The starting design is an antibody Fv modelled against a thioesterase domain-containing protein.

Target sequence: MFIASYISQAETALSNFWRTRPLVDDEPIYIARKASCSLHRPLRYDDLARFSVSVNKIGGKSIGFVVAVETGNELAAEVEILWLAVRGDEHDPAPLPEDTRDWLYKYLA

Starting design: VH: QVQLQQSDAELVKPGASVKISCKASGYTFTKHFMHWAKQKPEQGLEWIGYINPKDGSTKYNEKFKGKATLTADKSSSTAYMQLNSLTSEDSAVYFCKRGKHIHWGQGTTLTVSS VL: DIQMTQSPASLSVSVGETVTITCRASENIGYYLAWYQQKQGKSPQLLVYAADRLLDGVPSRFSGSGSGTQYSLKINSLQSEDFGSYYCQHLYFTPYTFGGGTRLEIK

Here is the predicted structure of the unmutated complex.
């Protein structure tokens, strides 16, 4: 499996995770600033992989995620994704809403 | 029970100014932005801008810069929109709305006629 | 500015029919899309937020879908109270533009 495929599937998993958040009024927009993939062991075409999202950083204006890629009970890869919170048409950095911070703590690794 | 009570309909002459009020109750006024929108029967809805009542910061649709001025009074839990240099194109129903999604005021009809 | 193209502008349909209304954004809006219903002389009312999340209390015959630049509101088994106007709005980057609206009329 190509590194780009790990990142793509991790972003899909992150998108699905993010859509489970509670409604937060006037929330900022979140844009990806960085994605990196650490490969621990190869996956083969017939392996069943589980993508699990956790939070590894809750900044003032940023969120760090880790998407663990596991087969069986073993870690095959990790994808780290950093989001920046922004507002308006000029993409000004904005603070995370308190309700979002509270919800994210439930997933902090 | 969030409520947004807007001021009464206005009939004004071209060139005048008007200040539409939106009185909020049933929530902490400073915890939500107040948005404003314009609706004309044949042109649908337009987003005007928002104000953060906590610090008074605003964001405007470029189309409405210079036309609309948004303010908020924390002590009365009331948001205001002033419209300047009125023309017949400003005749519309104007809504306040708490935040991005749910709670709308009842609307204020503005008629600009000579 | 992100343009929202909503279609159709109007529909004449009977109770019990299934209706689909669409909105196309001029650029990717990342599921930041709301659907509103508006009755004559009333304020808009939220039906769907975040493209496909139904507001509590909205009947399950309403559903939202889509991603990227293409979004839809579907009404299964239309009821008499569903007639009125429908609008989409993106809530991505400002300005938060609306679609042109869809008037849903009884046939």
């Amino acid at each position: 499996m190509f590194i780009a495929s790990y990142i793509s599937q991790a972003e899909t998993a992150l998108s699905n995770f993010w859509r489970t958040r509670p409604l937060v009024d006037d929330e900022p927009i979140y844009i990806a600033r960085k994605a990196s993939c650490s490969l621990h062991r190869p996956l083969r075409y017939d392996d069943l992989a589980r993508f699990s999202v956790s939070v590894n950083k809750i900044g003032g204006k940023s969120i760090g995620f880790v998407v663990a890629v596991e087969t069986g009970n073993e870690l095959a890869a990790e994808v780290e994704i950093l989001w920046l919170a922004v507002r308006g048409d000029e993409h000004d950095p904005a603070p995370l809403p308190e309700d979002t911070r509270d919800w994210l703590y439930k997933y902090l690794a | 029970q969030v409520q947004l009570q807007q001021s009464d309909a206005e009939l004004v002459k071209p060139g005048a100014s008007v200040k539409i009020s939106c009185k909020a109750s049933g929530y902490t006024f400073t915890k939500h932005f107040m948005h404003w929108a314009k609706q004309k029967p044949e042109q649908g809805l337009e987003w005007i801008g928002y104000i953060n009542p906590k610090d008074g910061s605003t964001k405007y649709n470029e189309k409405f810069k210079g036309k609309a001025t948004l303010t908020a009074d924390k002590s009365s839990s009331t948001a205001y929109m002033q419209l300047n240099s009125l023309t017949s194109e400003d005749s519309a129903v104007y809504f306040c709305k708490r935040g991005k999604h749910i709670h709308w005021g009842q609307g204020t009809t503005l008629t600009v006629s000579s | 500015d992100i343009q929202m193209t909503q279609s159709p502008a109007s529909l004449s349909v009977s109770v019990g029919e299934t209706v689909t209304i669409t909105c196309r954004a001029s650029e990717n809006i990342g599921y930041y899309l709301a659907w509103y219903q508006q009755k004559q002389g009333k304020s808009p009312q939220l039906l769907v937020y975040a493209a496909d999340r139904l507001l509590d209390g909205v009947p399950s015959r309403f559903s939202g879908s889509g991603s990227g630049t293409q979004y839809s509101l579907k009404i299964n088994s239309l009821q008499s109270e569903d007639f009125g106007s429908y609008y989409c709005q993106h809530l991505y980057f400002t300005p938060y533009t609306f679609g042109g609206g869809t008037r849903l009329e009884i046939k």

Every structure and every effect on binding described here comes from prediction rather than experiment. Numbering runs sequentially along each chain. Antibody residues are labelled heavy or light, and unlabelled residues belong to the target.

The heavy chain meets an acidic loop: heavy Arg98 forms a salt bridge with Asp25, while heavy His32, Phe33, His35 and Lys100 hydrogen-bond to this stretch. Heavy Lys59 pairs with Asp89 in a second loop. Light Tyr32, Tyr92 and Phe93 gather around Ile29 on a strand, and light Asp52 pairs with Arg19 on a helix. This design is the first lead, and each mutant is made from the current lead and compared with it.

## Heavy 33 and light 93

The first mutant combines heavy Phe33Ile and light Phe93Met. The heavy ring lies against Asp26 and Arg87, and the light ring against Ile29, Val86, Gly88 and His91. Prediction places the mutant below the current lead. The isoleucine holds Asp26 but loses Arg87, and the methionine touches only Asp89. Reduced packing may be responsible, though neither substitution is tested alone.

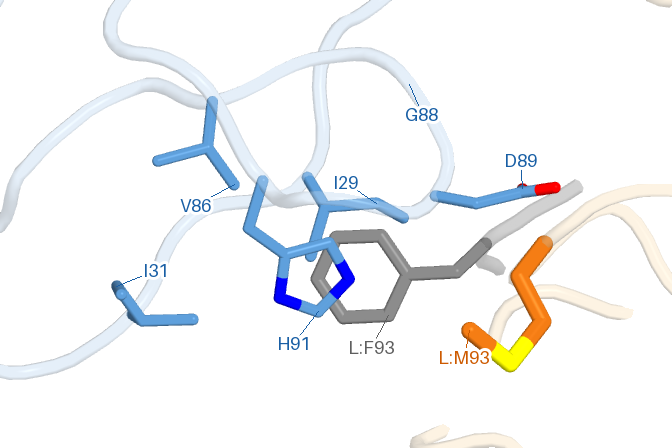
Light Phe93Met near Ile29, Val86 and Asp89, with the old side chain gray, the new one orange and target residues blue. Dashes in these pictures mark polar contacts in a single prediction; the text goes by what most predictions agree on, which may be fewer bonds.

## Light 49

Light Tyr49Gly removes a framework side chain that rests on Leu23. The substitution likely favors complex formation, and it is carried forward. Glycine makes no lasting contact, but light Arg53 now reaches Leu23 and heavy His101 meets Asp25. Removing the ring may let these neighbors settle closer.

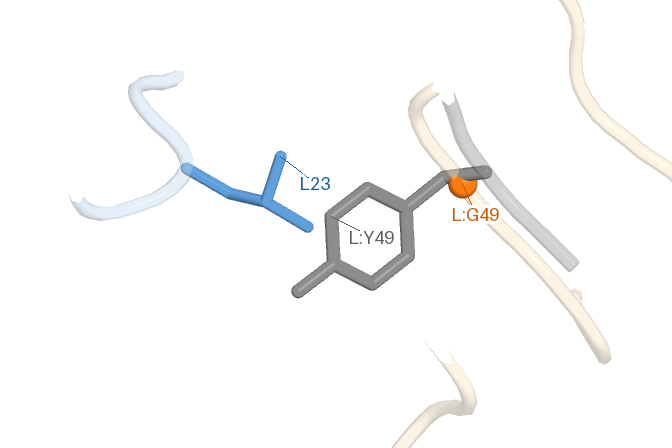
Light Tyr49Gly beside Leu23.

## Heavy 59 and light 93

Heavy Lys59Gln neutralizes the partner of Asp89, while light Phe93Ile replaces the ring spanning Ile29, Val86, Gly88 and His91. With both in place, predicted binding is about the same, and the lead stands. Glutamine only grazes Gly88 and Asp89, isoleucine lies against Asp89 and His91, and light Tyr92 gains a hydrogen bond to His91. The new contacts may offset those lost.

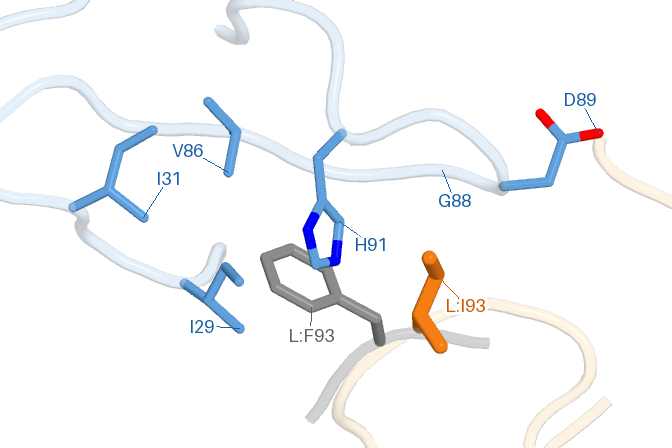
Light Phe93Ile near Ile29, Asp89 and His91.

## Light 32

Light Tyr32Leu replaces a CDR-L1 ring that sits against Glu27 and Ile29. The binding outlook is strongly negative, and the model finds no reliable placement for the complex. Leucine is hydrophobic but lacks tyrosine's flat face and hydroxyl, either of which may help seat the antibody.

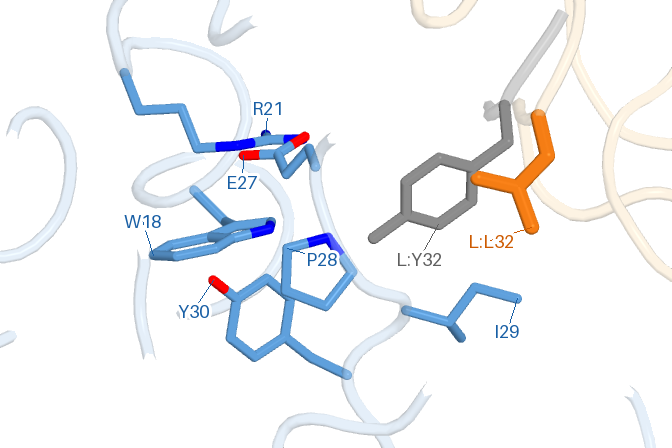
Light Tyr32Leu near Glu27, Ile29 and Tyr30.

## Light 53

Light Arg53Met alters a side chain that hydrogen-bonds to the backbone of Arg19 and Arg21 and touches Leu23. The mutant is predicted to fall below the current lead. Methionine lies along Arg21, Pro22 and Leu23 but cannot donate hydrogen bonds. Backbone carbonyls at the helix end probably prefer arginine's guanidinium group to nonpolar contact.

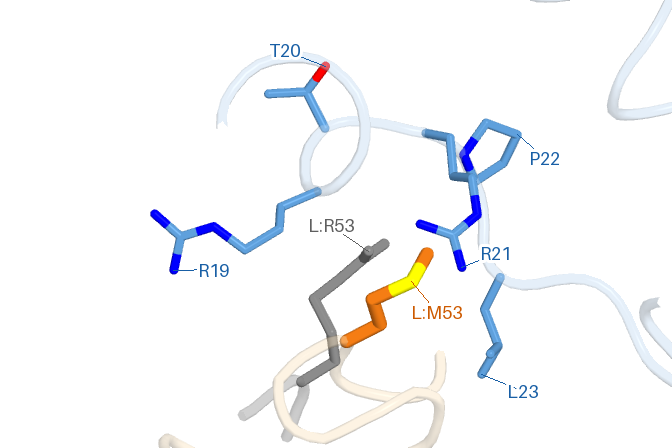
Light Arg53Met along Arg19, Arg21, Pro22 and Leu23.

## Heavy 59 and light 32

Heavy Lys59Arg keeps a positive charge opposite Asp89, and light Tyr32Lys replaces the ring on Glu27 and Ile29. The pair likely disfavors complex formation by a wide margin. Arginine preserves the salt bridge, but the new lysine scarcely reaches Ile29, and light Thr94 loses its bond to the Asp89 backbone. The earlier leucine result makes the missing ring the likelier cause.

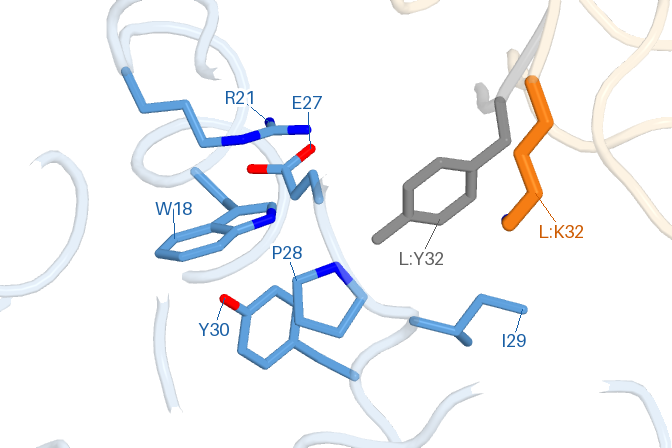
Light Tyr32Lys near Glu27 and Ile29.

## Light 32 and 92

Light Tyr32Ile and Tyr92Leu exchange two rings on Ile29, the first also touching Glu27, for branched side chains. Predicted binding is far weaker than for the current lead, and the docking is too uncertain to assign contacts. Greasiness alone seems insufficient here, although the two effects cannot be separated.

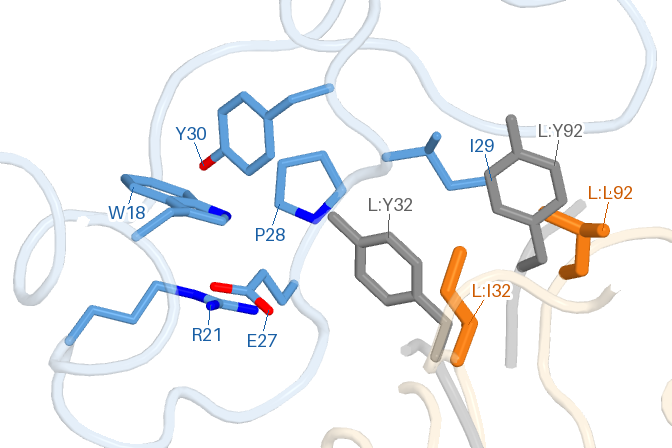
Light Tyr32Ile and Tyr92Leu around Glu27 and Ile29.

## Light 31 and 32

Light Tyr31His changes a ring lying on Arg19, and light Tyr32Val shortens its neighbor on Glu27 and Ile29. The outlook for binding is strongly negative, with no dependable binding mode. Losing light Tyr32 could account for this, so little is learned about the histidine.

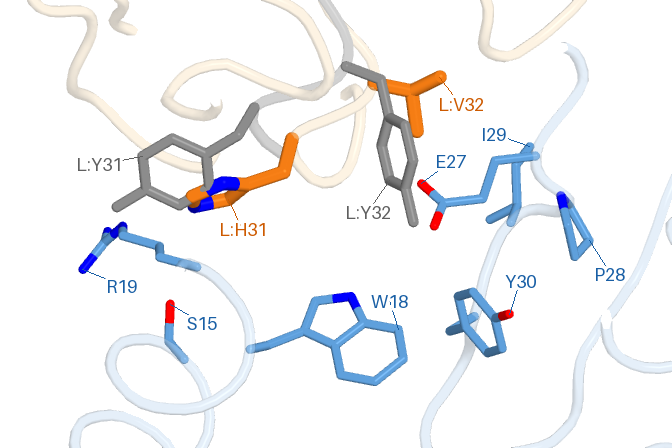
Light Tyr31His and Tyr32Val near Arg19, Glu27 and Ile29.

## Heavy 99

Heavy Gly99Asn adds a side chain where CDR-H3 just brushes Asp25 and Asp26. Modelling puts the mutant far below the current lead. Asparagine touches both aspartates and hydrogen-bonds to Asp25, but heavy His32 loses Asp25 and heavy Phe33 loses its backbone bond to Asp26. The side chain probably crowds the site or disturbs a loop shape that needs glycine.

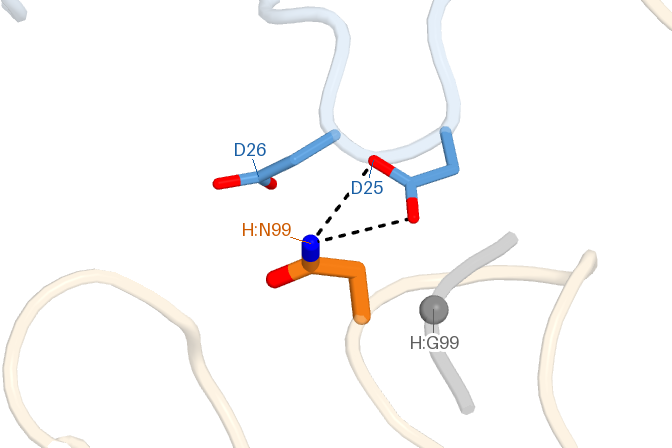
Heavy Gly99Asn beside Asp25 and Asp26.

## Light 31

Light Tyr31Phe removes the hydroxyl from the ring on Arg19. The substitution likely favors complex formation and joins the lead. Phenylalanine has no consistent contact in this model. Elsewhere, heavy Tyr50 meets Arg87, heavy Ile102 meets Asp25 and light Phe93 meets Asp89, while heavy His32 and His35 lose their hydrogen bonds. These scattered shifts do not clearly explain the gain.

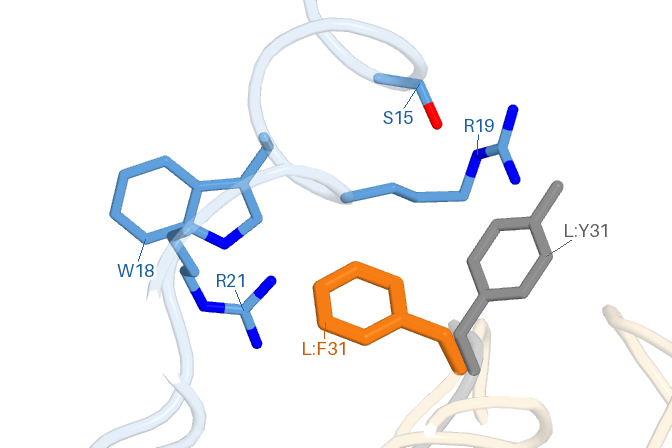
Light Tyr31Phe near Trp18 and Arg19.

## Heavy 35 and light 92

Heavy His35Arg enlarges a residue that now has no stable contact, and light Tyr92Ile replaces a ring on Ile29. With both in place, expected binding is much weaker, and no trustworthy arrangement emerges. Crowding by arginine, loss of the ring, or both could be responsible.

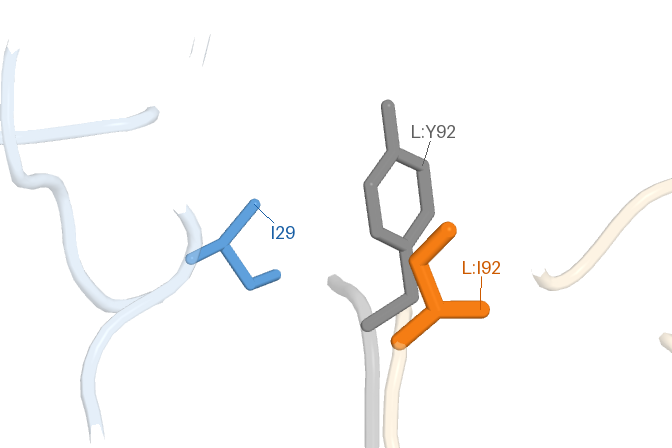
Light Tyr92Ile beside Ile29.

## Light 92

Light Tyr92His puts a smaller, more polar ring in place of the one on Ile29. The predicted outlook is negative. Histidine still touches Ile29, and heavy His32 and His35 regain their bonds, but light Tyr32 loses a hydrogen bond to the Tyr30 backbone and heavy Tyr50 leaves Arg87. The larger ring may better support this aromatic cluster.

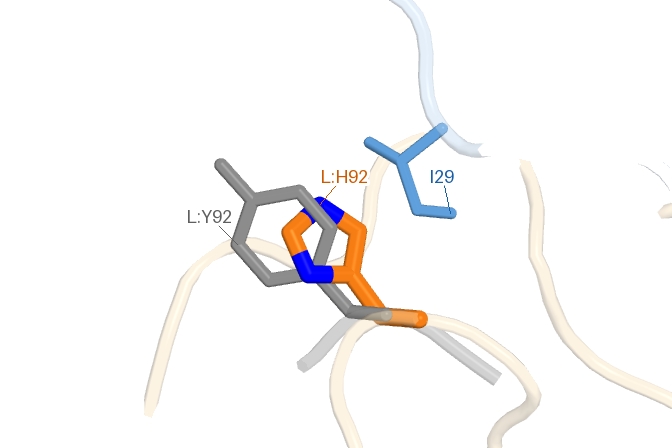
Light Tyr92His beside Ile29.

## Heavy 101 and light 30

Heavy His101Leu changes a residue that now only skims Asp25, and light Gly30Met adds a side chain at a position with no regular contact. Prediction places the mutant above the current lead, and both substitutions are kept. Leucine nestles against Leu23 and Asp25, and its backbone hydrogen-bonds to Asp25. Heavy Lys59 also regains its salt bridge to Asp89. Methionine stays clear of the target, so a nonpolar fit to Leu23 is the more visible explanation, though it is not isolated.

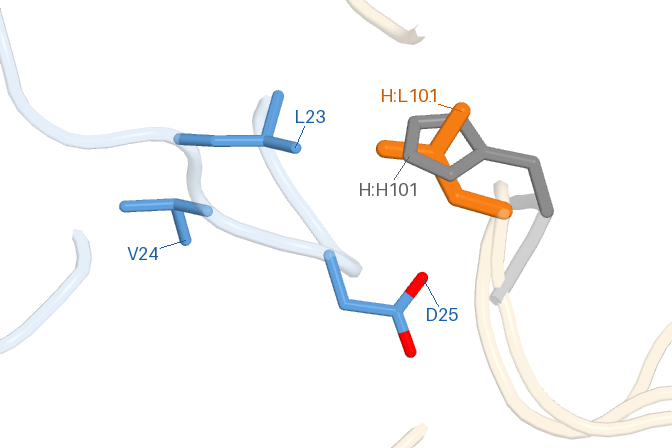
Heavy His101Leu near Leu23, Val24 and Asp25.

## Light 31 revisited

Light Phe31Tyr restores the hydroxyl to a ring that, in the current lead, rests on Arg19. This likely leaves complex formation unaffected, and phenylalanine stays. Tyrosine makes the same contact, suggesting that the earlier advantage depends on the surrounding sequence.

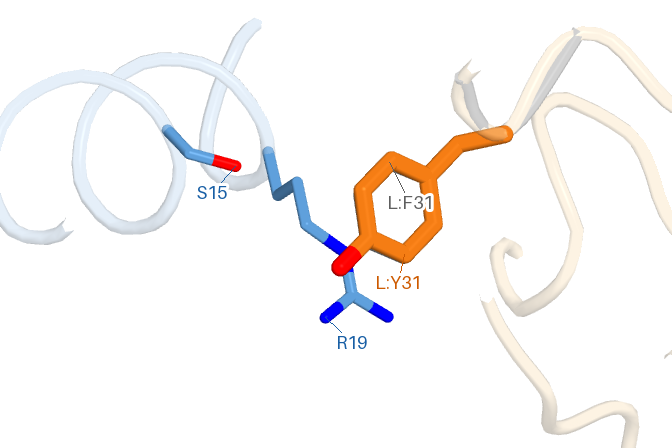
Light Phe31Tyr near Ser15 and Arg19.

## Light 32 revisited

Light Tyr32Leu is now made in a lead where the tyrosine touches Ile29 and hydrogen-bonds to the Tyr30 backbone. Predicted binding is weaker, though the drop is less severe than before. Leucine keeps Ile29 but cannot make the hydrogen bond, and light Thr94 shifts its bond from Gly88 to Asp89. The intervening substitutions may cushion the loss.

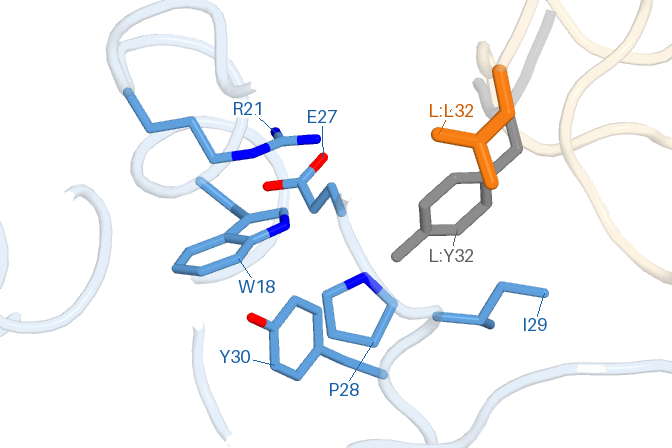
Light Tyr32Leu near Ile29 and Tyr30.

## What the target asks of a binder

The best design carries heavy His101Leu with light Gly30Met, Tyr31Phe and Tyr49Gly. It is predicted to bind far better than the starting design, with a confidently modelled interface.

Final design: VH: QVQLQQSDAELVKPGASVKISCKASGYTFTKHFMHWAKQKPEQGLEWIGYINPKDGSTKYNEKFKGKATLTADKSSSTAYMQLNSLTSEDSAVYFCKRGKLIHWGQGTTLTVSS VL: DIQMTQSPASLSVSVGETVTITCRASENIMFYLAWYQQKQGKSPQLLVGAADRLLDGVPSRFSGSGSGTQYSLKINSLQSEDFGSYYCQHLYFTPYTFGGGTRLEIK

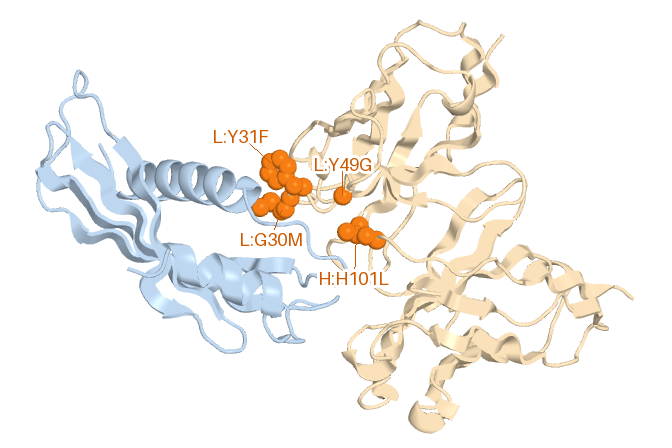
The final complex, with the target pale blue, the antibody pale orange and side chains that differ from the start as orange spheres.

The predictions favor tyrosines at light 32 and 92 around Ile29, and a hydrogen-bond donor, light Arg53, facing the backbone of Arg19 and Arg21. Beside Arg19, light 31 accepts phenylalanine or tyrosine, with light Asp52 supplying the opposite charge. At the acidic loop, the favored design pairs heavy Arg98 with Asp25, keeps glycine at heavy 99 and binds through backbone groups of heavy 33 and 100 to 102. Near Leu23, it has leucine at heavy 101 and open space at light 49. Heavy Lys59 and light Phe93 engage the Asp89 loop, but appear replaceable together.

The changes to avoid, on these predictions, are replacing either tyrosine on Ile29 with a smaller or nonaromatic residue, trading the hydrogen bonds of light Arg53 for nonpolar contact, and adding bulk at heavy 99.